# A nanobody against kinesin light chain

The target is kinesin light chain from Bdelloidea.

Target sequence: MSGEDKDEAEGVVCRSIINYEKALTVQKEQLPSDHPDIARTLFNMGHCYVALTNYDQGLKLMTEALEICRKSLPSNHSDLALTYSSLGSLYVILKQNELALEYFVKASEIHYAAGKPDKRDLWITETSIRRTFS

Starting nanobody, numbered sequentially along the chain: QVQLQESGGGLVQAGGSLRLSCAASGTIVIIFDMGWYRQAPGKERELVASILLNGGTDYADSVKGRFTISRDNAKNTVYLQMNSLKPEDTAVYYCAVDAFTLDDDRSGGSYWGQGTQVTVSS

Here is the predicted structure of the unmutated complex.
Amino acid sequence: MSGEDKDEAEGVVCRSIINYEKALTVQKEQLPSDHPDIARTLFNMGHCYVALTNYDQGLKLMTEALEICRKSLPSNHSDLALTYSSLGSLYVILKQNELALEYFVKASEIHYAAGKPDKRDLWITETSIRRTFS
Amino acid sequence: QVQLQESGGGLVQAGGSLRLSCAASGTIVIIFDMGWYRQAPGKERELVASILLNGGTDYADSVKGRFTISRDNAKNTVYLQMNSLKPEDTAVYYCAVDAFTLDDDRSGGSYWGQGTQVTVSS
Repeated sequence: MSGEDKDEAEGVVCRSIINYEKALTVQKEQLPSDHPDIARTLFNMGHCYVALTNYDQGLKLMTEALEICRKSLPSNHSDLALTYSSLGSLYVILKQNELALEYFVKASEIHYAAGKPDKRDLWITETSIRRTFS
Repeated sequence: QVQLQESGGGLVQAGGSLRLSCAASGTIVIIFDMGWYRQAPGKERELVASILLNGGTDYADSVKGRFTISRDNAKNTVYLQMNSLKPEDTAVYYCAVDAFTLDDDRSGGSYWGQGTQVTVSS
């Protein structure tokens, strides 16, 4: 990316965080604290912070989203698998391979239990397990 | 919505080289993992190479030392340099990414290209 392209991409991510913060404020006023929409907003915000290399804040928000998803979604729900695999990827970036592996294995288990909503998602998850284990 | 565009496939003689490219476009926030998979006729799709956002790589044993994966995060593009090609490398090569997007319907997951044919003649 050129300097202008990089600035443009960072501007999009920053605007997304502001919009998610506004949405989260409204959601917390109108929804139960364990509502899956709150988890989705936290999850999306977390990824925006990861994109800005603020891994601590990204990890915090994505972990909060996971806790809500575990309470509010069926144990075989694809959003739960996505949340685990995203945390796995973040822990690889943070060089915490044992935790990363744990999360990737959980995502893989959900894919198998759900009857494989997309075989290609399973292949990417299994590649991540192999790379992290190695 | 993420779209992946592969290029660089074609016909090459054994011992030759090809470079595959795959550009990801759409409302992408971040791409964690980018990679290349291949499927020969009558076979299951298999990993060829993958590369993480931090640069970590993985390769199938059959291509180690011959293929090199790289990525350009500014362009959201992944490359596969394929050297010392063999007839058994003949396959459709698919680009795949694990990405997070700004799509209200789906926040992320895996996205796949349409594939590009690589044919290695003896």

All structures and outcomes described here are computed predictions, unverified by measurement.

## Trial 1: p.Phe32Tyr and p.Phe100Tyr

Next to the starting design, our first baseline, the p.Phe32Tyr/p.Phe100Tyr variant is predicted to bind better. In CDR1, Tyr32 keeps the packing against target His47, Ser89 and Ile93, reaches Val50 and hydrogen-bonds to His47. In CDR3, Tyr100 stays against target Phe43, Asn44 and His47 and adds a hydrogen bond to Asn44. The hydroxyls plausibly satisfy polar partners without sacrificing ring packing, although binder Ser107 loses contact with target Phe43. Both mutations enter the baseline.

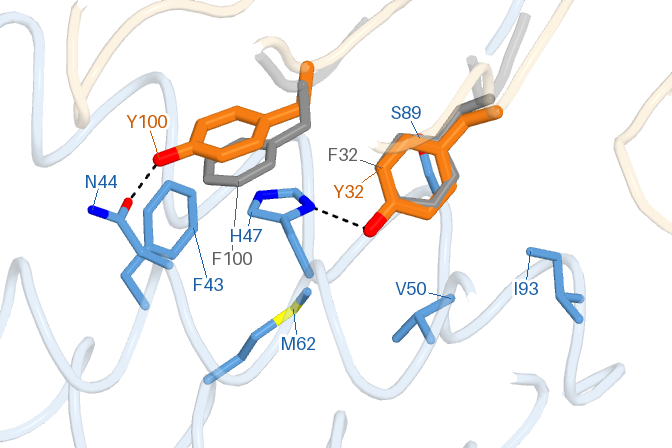
Mutations p.Phe32Tyr and p.Phe100Tyr, with old side chains gray, new ones orange, and target residues including Phe43, Asn44 and His47 blue. Only one of the repeated predictions is pictured each time, with dashes for its possible hydrogen bonds; the discussion ignores those that don't recur across predictions.

## Trial 2: p.Ile30Val and p.Leu102Asp

The binder bearing p.Ile30Val and p.Leu102Asp is expected to engage the target more tightly than the baseline does. In CDR1, the smaller Val30 keeps target Ala51 and trades Val50 for His47. In CDR3, Leu102 grazes target Val12, Ser16 and Tyr20, and Asp102 only Tyr20. Removing a poorly buried leucine may help, but the contacts offer no clear explanation. Both mutations are carried forward.

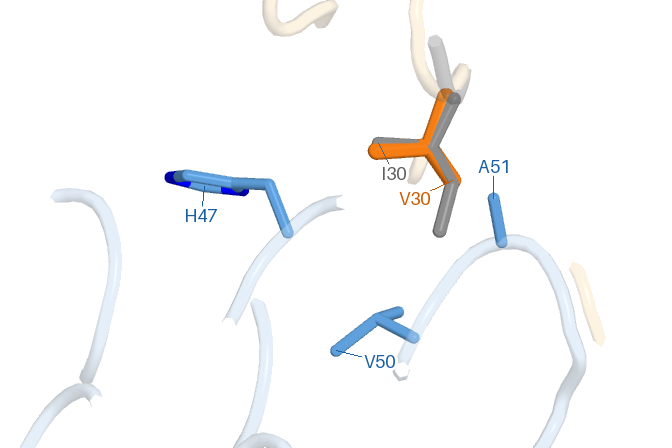
Mutation p.Ile30Val beside target His47, Val50 and Ala51.

## Trial 3: p.Val30Tyr and p.Leu53Arg

Carrying p.Val30Tyr and p.Leu53Arg, the binder is predicted to bind far worse than the baseline, which stands. Val30 ordinarily rests on target His47 and Ala51, and CDR2 Leu53 on target Ile93. The variant cannot be placed reliably; bulk and charge may suit these largely nonpolar contacts poorly.

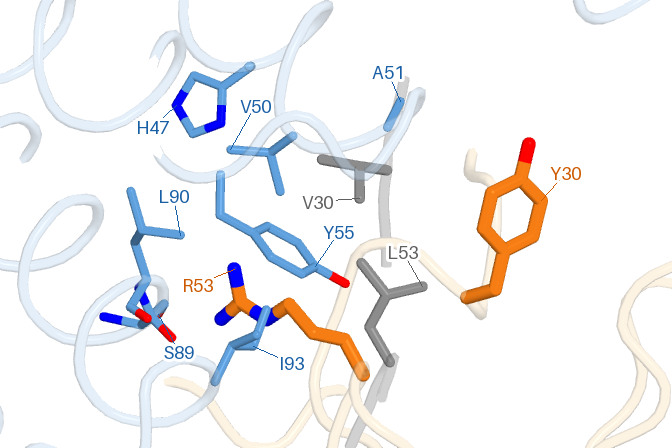
Mutations p.Val30Tyr and p.Leu53Arg, overlaid on the baseline pose near target His47, Ala51 and Ile93.

## Trial 4: p.Tyr32Leu and p.Leu53Phe

Next to the baseline, the p.Tyr32Leu/p.Leu53Phe variant has much weaker predicted binding and is discarded. Its pose is uncertain. Leucine cannot reproduce the hydrogen bond from binder Tyr32 to target His47, and phenylalanine might crowd target Ile93.

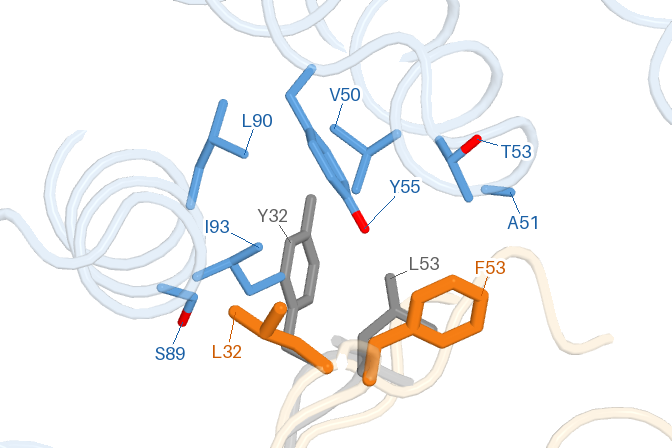
Mutations p.Tyr32Leu and p.Leu53Phe, overlaid on the baseline pose near target Val50, Ser89 and Ile93.

## Trial 5: p.Leu53Thr and p.Gly56Phe

The binder bearing p.Leu53Thr and p.Gly56Phe is modelled to engage less tightly than the baseline does. Within CDR2, Thr53 retains only a glancing contact with target Ile93, while Phe56 lies against target Val92, Ser128 and Arg131, where glycine merely brushes Arg131. The pose shifts, separating binder Tyr37, Leu52 and Trp112 from target Thr127, Arg131 and Trp123, respectively. These losses may outweigh the new packing. Neither mutation is kept.

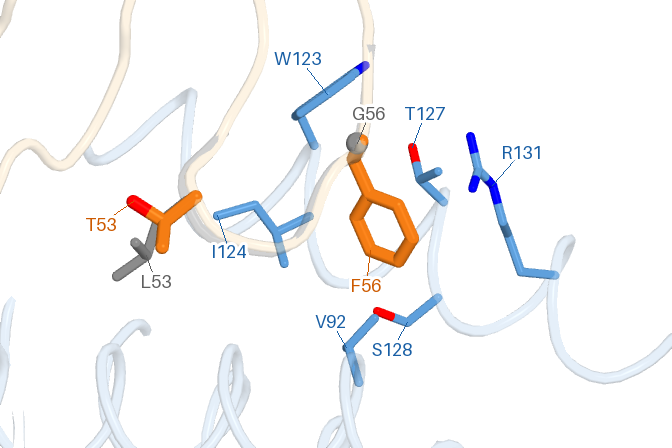
Mutations p.Gly56Phe and p.Leu53Thr near target Val92, Ser128 and Arg131, with the old binder overlaid on the new pose.

## Trial 6: p.Val30Glu and p.Ser110Gly

Carrying p.Val30Glu and p.Ser110Gly, the binder is expected to bind far worse than the baseline, and both are dropped. No dependable pose emerges. Glutamate may bring an unwelcome charge beside target Ala51, while glycine removes the CDR3 side chain at a contact with target Arg120.

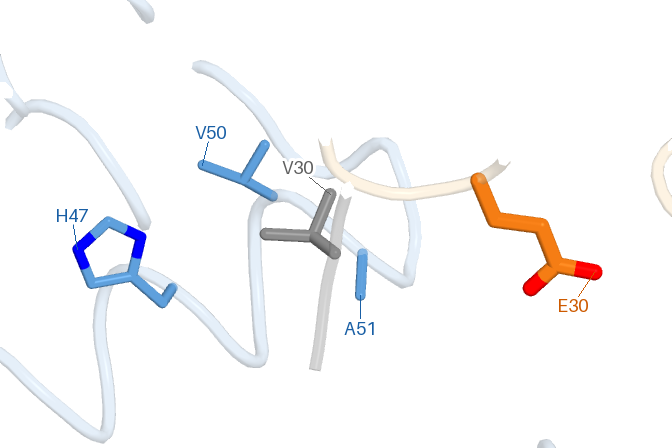
Mutation p.Val30Glu, overlaid on the baseline pose near target His47, Val50 and Ala51.

## Trial 7: p.Val29His and p.Leu52Tyr

Next to the baseline, the p.Val29His/p.Leu52Tyr variant is computed to bind far worse and is set aside. In the baseline, CDR1 Val29 meets target His47 and Cys48, and CDR2 Leu52 meets target Val92 and Arg131. Larger, more polar rings may fit poorly here, though their placement is unresolved.

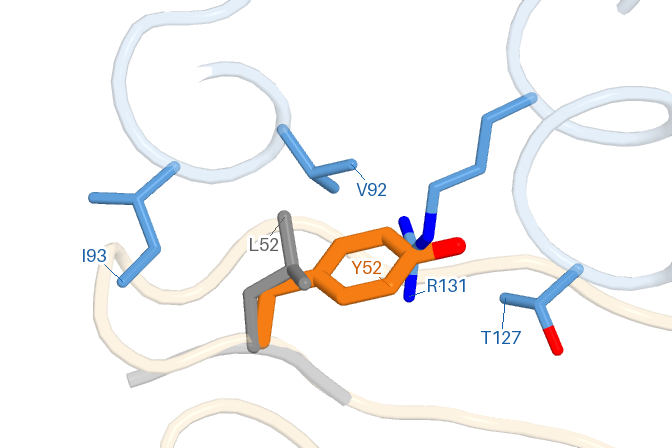
Mutation p.Leu52Tyr, overlaid on the baseline pose near target Val92 and Arg131.

## Trial 8: p.Tyr32Glu and p.Tyr59Trp

The binder bearing p.Tyr32Glu and p.Tyr59Trp is predicted to engage much less tightly than the baseline, which remains. The variant has no trustworthy pose. Because CDR2 Tyr59 bonds to target Arg130 through its backbone, losing the ring of binder Tyr32 seems the likelier cause, but neither mutation is tested alone.

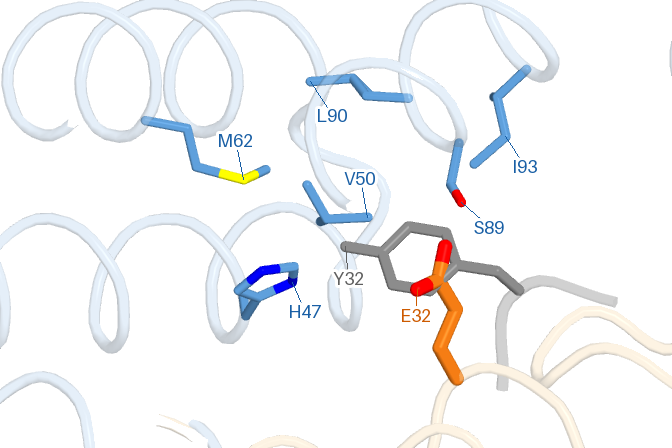
Mutation p.Tyr32Glu among target His47, Val50, Ser89 and Ile93.

## Trial 9: p.Asp98Gly and p.Tyr100Phe

Carrying p.Asp98Gly and p.Tyr100Phe, the binder is modelled to bind far worse than the baseline. CDR3 Asp98 hydrogen-bonds to target Ser89 and touches Ile124; glycine makes no lasting contact. Binder Phe100 preserves the ring packing and reaches target Leu82, but loses the hydrogen bond to Asn44. Packing apparently cannot replace the lost polar interactions. Neither mutation is retained.

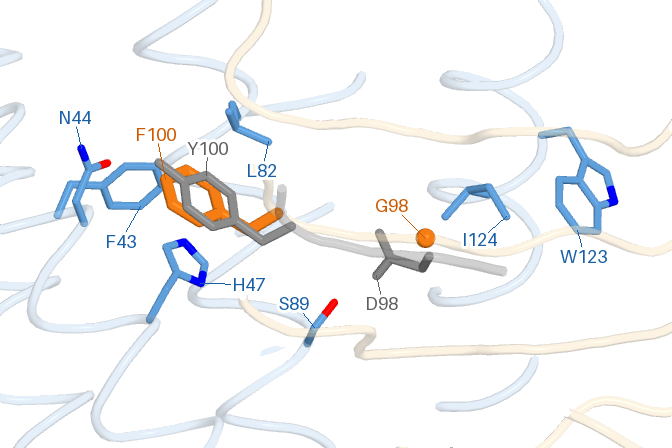
Mutations p.Tyr100Phe and p.Asp98Gly with target Asn44, Leu82, Ser89 and Ile124.

## Trial 10: p.Ser50Asp and p.Tyr100Asp

Next to the baseline, the p.Ser50Asp/p.Tyr100Asp variant shows far poorer computed binding and is rejected. CDR2 Ser50 normally hydrogen-bonds to target Arg131. Aspartate could in principle pair with that arginine, but no reliable pose supports this. Removing the ring that covers target Phe43, Asn44 and His47 is probably costly.

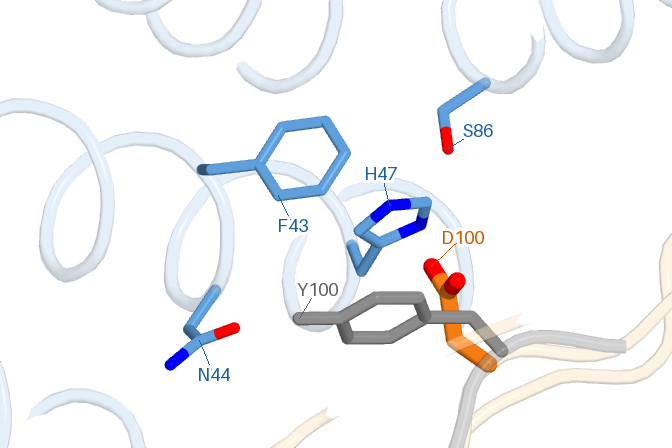
Mutation p.Tyr100Asp, overlaid on the baseline pose near target Phe43, Asn44 and His47.

## Trial 11: p.Ile51Leu and p.Gly109Asp

The binder bearing p.Ile51Leu and p.Gly109Asp is expected to engage far less tightly than the baseline, which is unchanged. CDR2 Ile51 only skims target Arg131, and CDR3 Gly109 has no stable partner. These contacts do not explain the loss, and the variant's pose is undetermined.

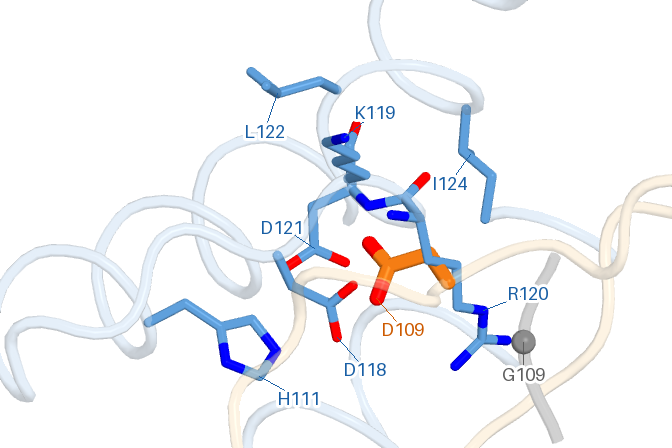
Mutation p.Gly109Asp, overlaid on the baseline pose near target Asp118, Lys119, Arg120 and Asp121.

## Trial 12: p.Asp58Trp and p.Tyr100Ser

Carrying p.Asp58Trp and p.Tyr100Ser, the binder is predicted to bind far worse than the baseline, so neither persists. Tryptophan cannot form the salt bridge from CDR2 Asp58 to target Arg130, and serine lacks the ring that meets target Phe43 and His47. Either loss could matter; the new geometry is uncertain.

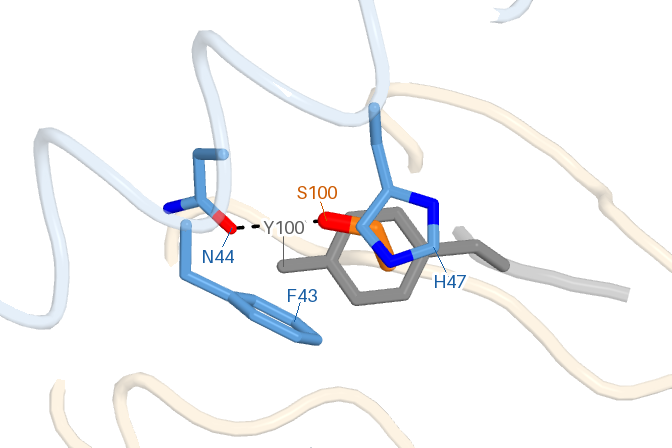
Mutation p.Tyr100Ser beside target Phe43, Asn44 and His47.

## Trial 13: p.Leu53Phe and p.Asp58Tyr

Next to the baseline, the p.Leu53Phe/p.Asp58Tyr variant is modelled to bind far worse and is discarded. It adopts a different pose, with binder Phe53 against target His47 and Val50 instead of Ile93. Binder Tyr58 finds no consistent partner, suggesting that the lost salt bridge to target Arg130 helps orient the nanobody.

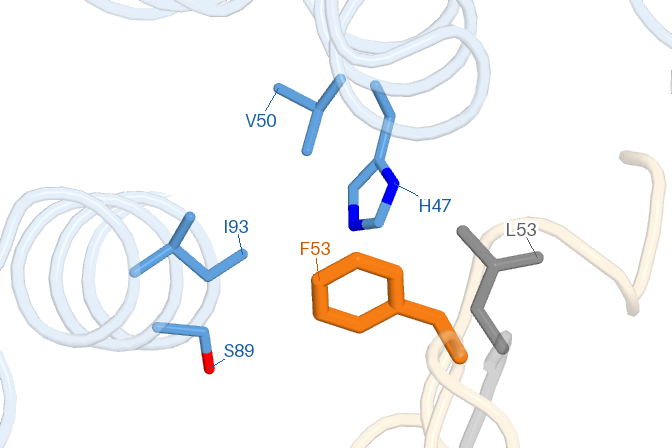
Mutation p.Leu53Phe near target His47, Val50 and Ile93, with the old binder overlaid on the new pose.

## Trial 14: p.Tyr32Arg and p.Asp33Ser

The binder bearing p.Tyr32Arg and p.Asp33Ser is computed to engage much less tightly than the baseline, which stands. CDR1 gives up both the ring against target His47 and the acid paired with target Arg131. No convincing pose results, perhaps because neighbouring anchors disappear together.

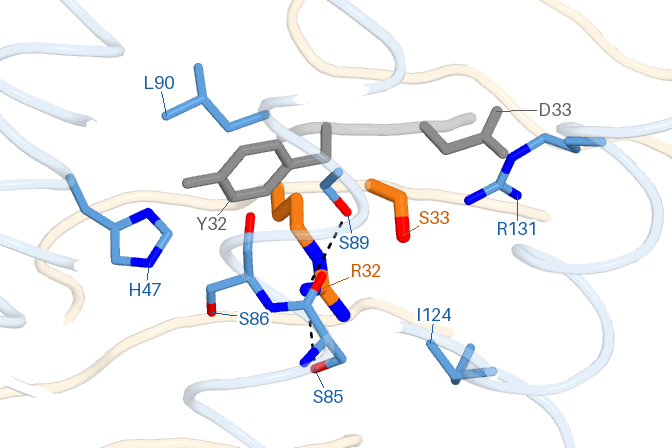
Mutations p.Tyr32Arg and p.Asp33Ser with target His47, Ser89 and Arg131.

## Trial 15: p.Asp98Val and p.Tyr100Phe

Carrying p.Asp98Val and p.Tyr100Phe, the binder is expected to bind worse than the baseline, and both are dropped. The hydrogen bonds to target Ser89 and Asn44 vanish, and binder Phe100 loses target Phe43. The setback is smaller than in trial 9, which differs only in having glycine at binder position 98. Valine may help by still grazing target Ile124 or by restraining the loop.

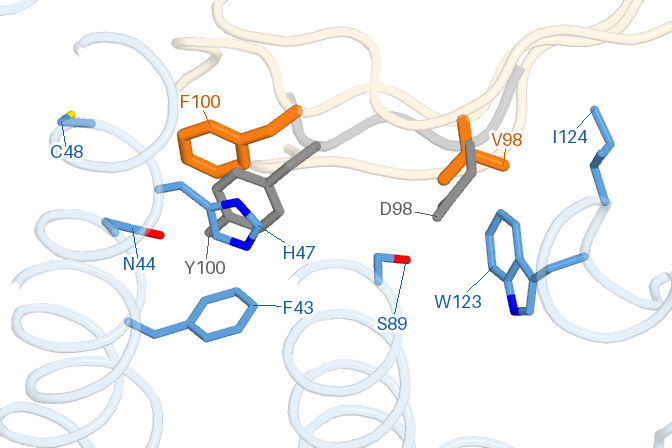
Mutations p.Tyr100Phe and p.Asp98Val with target Phe43, Asn44, Ser89 and Ile124.

## Trial 16: p.Asp98Ile and p.Gly109Pro

Next to the baseline, the p.Asp98Ile/p.Gly109Pro variant is predicted to bind far worse and is not kept. Isoleucine cannot supply aspartate's hydrogen bond to target Ser89, and proline may distort CDR3. Without a dependable pose, both explanations are tentative.

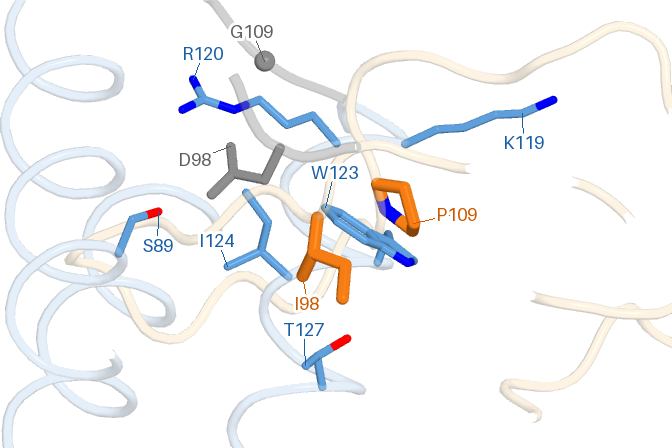
Mutations p.Asp98Ile and p.Gly109Pro, overlaid on the baseline pose near target Ser89, Lys119 and Ile124.

## Trial 17: p.Asp102Asn and p.Gly109Tyr

The binder bearing p.Asp102Asn and p.Gly109Tyr is modelled to engage more tightly than the baseline does. Asn102, like aspartate, only brushes target Tyr20. Binder Tyr109 rests against target Lys119, where glycine offers no steady contact. Elsewhere, binder Lys75 gains target Met1, while binder Tyr100 loses its packing against target Asn44 but keeps the hydrogen bond. A ring against lysine's long side chain may explain the gain, although the mutations are not separated. Both are kept.

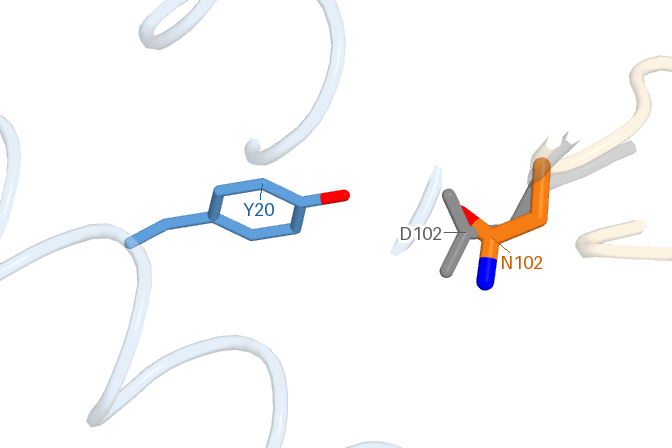
Mutation p.Asp102Asn beside target Tyr20.

## What the predictions favor

The best design carries p.Ile30Val, p.Phe32Tyr, p.Phe100Tyr, p.Leu102Asn and p.Gly109Tyr. It is predicted to bind far better than the starting nanobody, with a confidently modelled interface.

Final sequence: QVQLQESGGGLVQAGGSLRLSCAASGTIVVIYDMGWYRQAPGKERELVASILLNGGTDYADSVKGRFTISRDNAKNTVYLQMNSLKPEDTAVYYCAVDAYTNDDDRSGYSYWGQGTQVTVSS

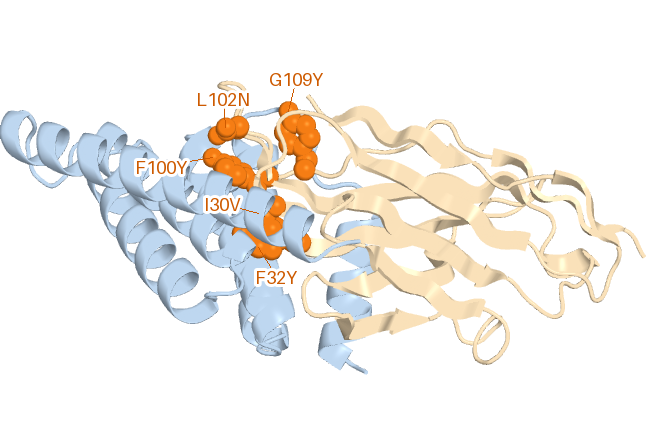
The final complex, with the target pale blue, the binder pale orange and side chains that differ from the start as orange spheres.

The predictions favor tyrosines at binder positions 32 and 100, combining ring packing with hydrogen bonds to target His47 and Asn44. They favor binder Asp33 and Asp58 opposite target Arg131 and Arg130, and binder Ser50 and Asp98 as hydrogen-bond partners for target Arg131 and Ser89. Aliphatic side chains suit binder positions 29, 30, 52 and 53, while framework Tyr37 and Trp112 lie against target Trp123. A polar residue at binder position 102 and tyrosine at 109 accompany gains.

Because the mutations come in pairs, single-position lessons remain inferences. Overall, the predictions argue against removing the tyrosines at binder positions 32 and 100, neutralizing the anchoring aspartates, or introducing bulk or charge at the aliphatic contacts.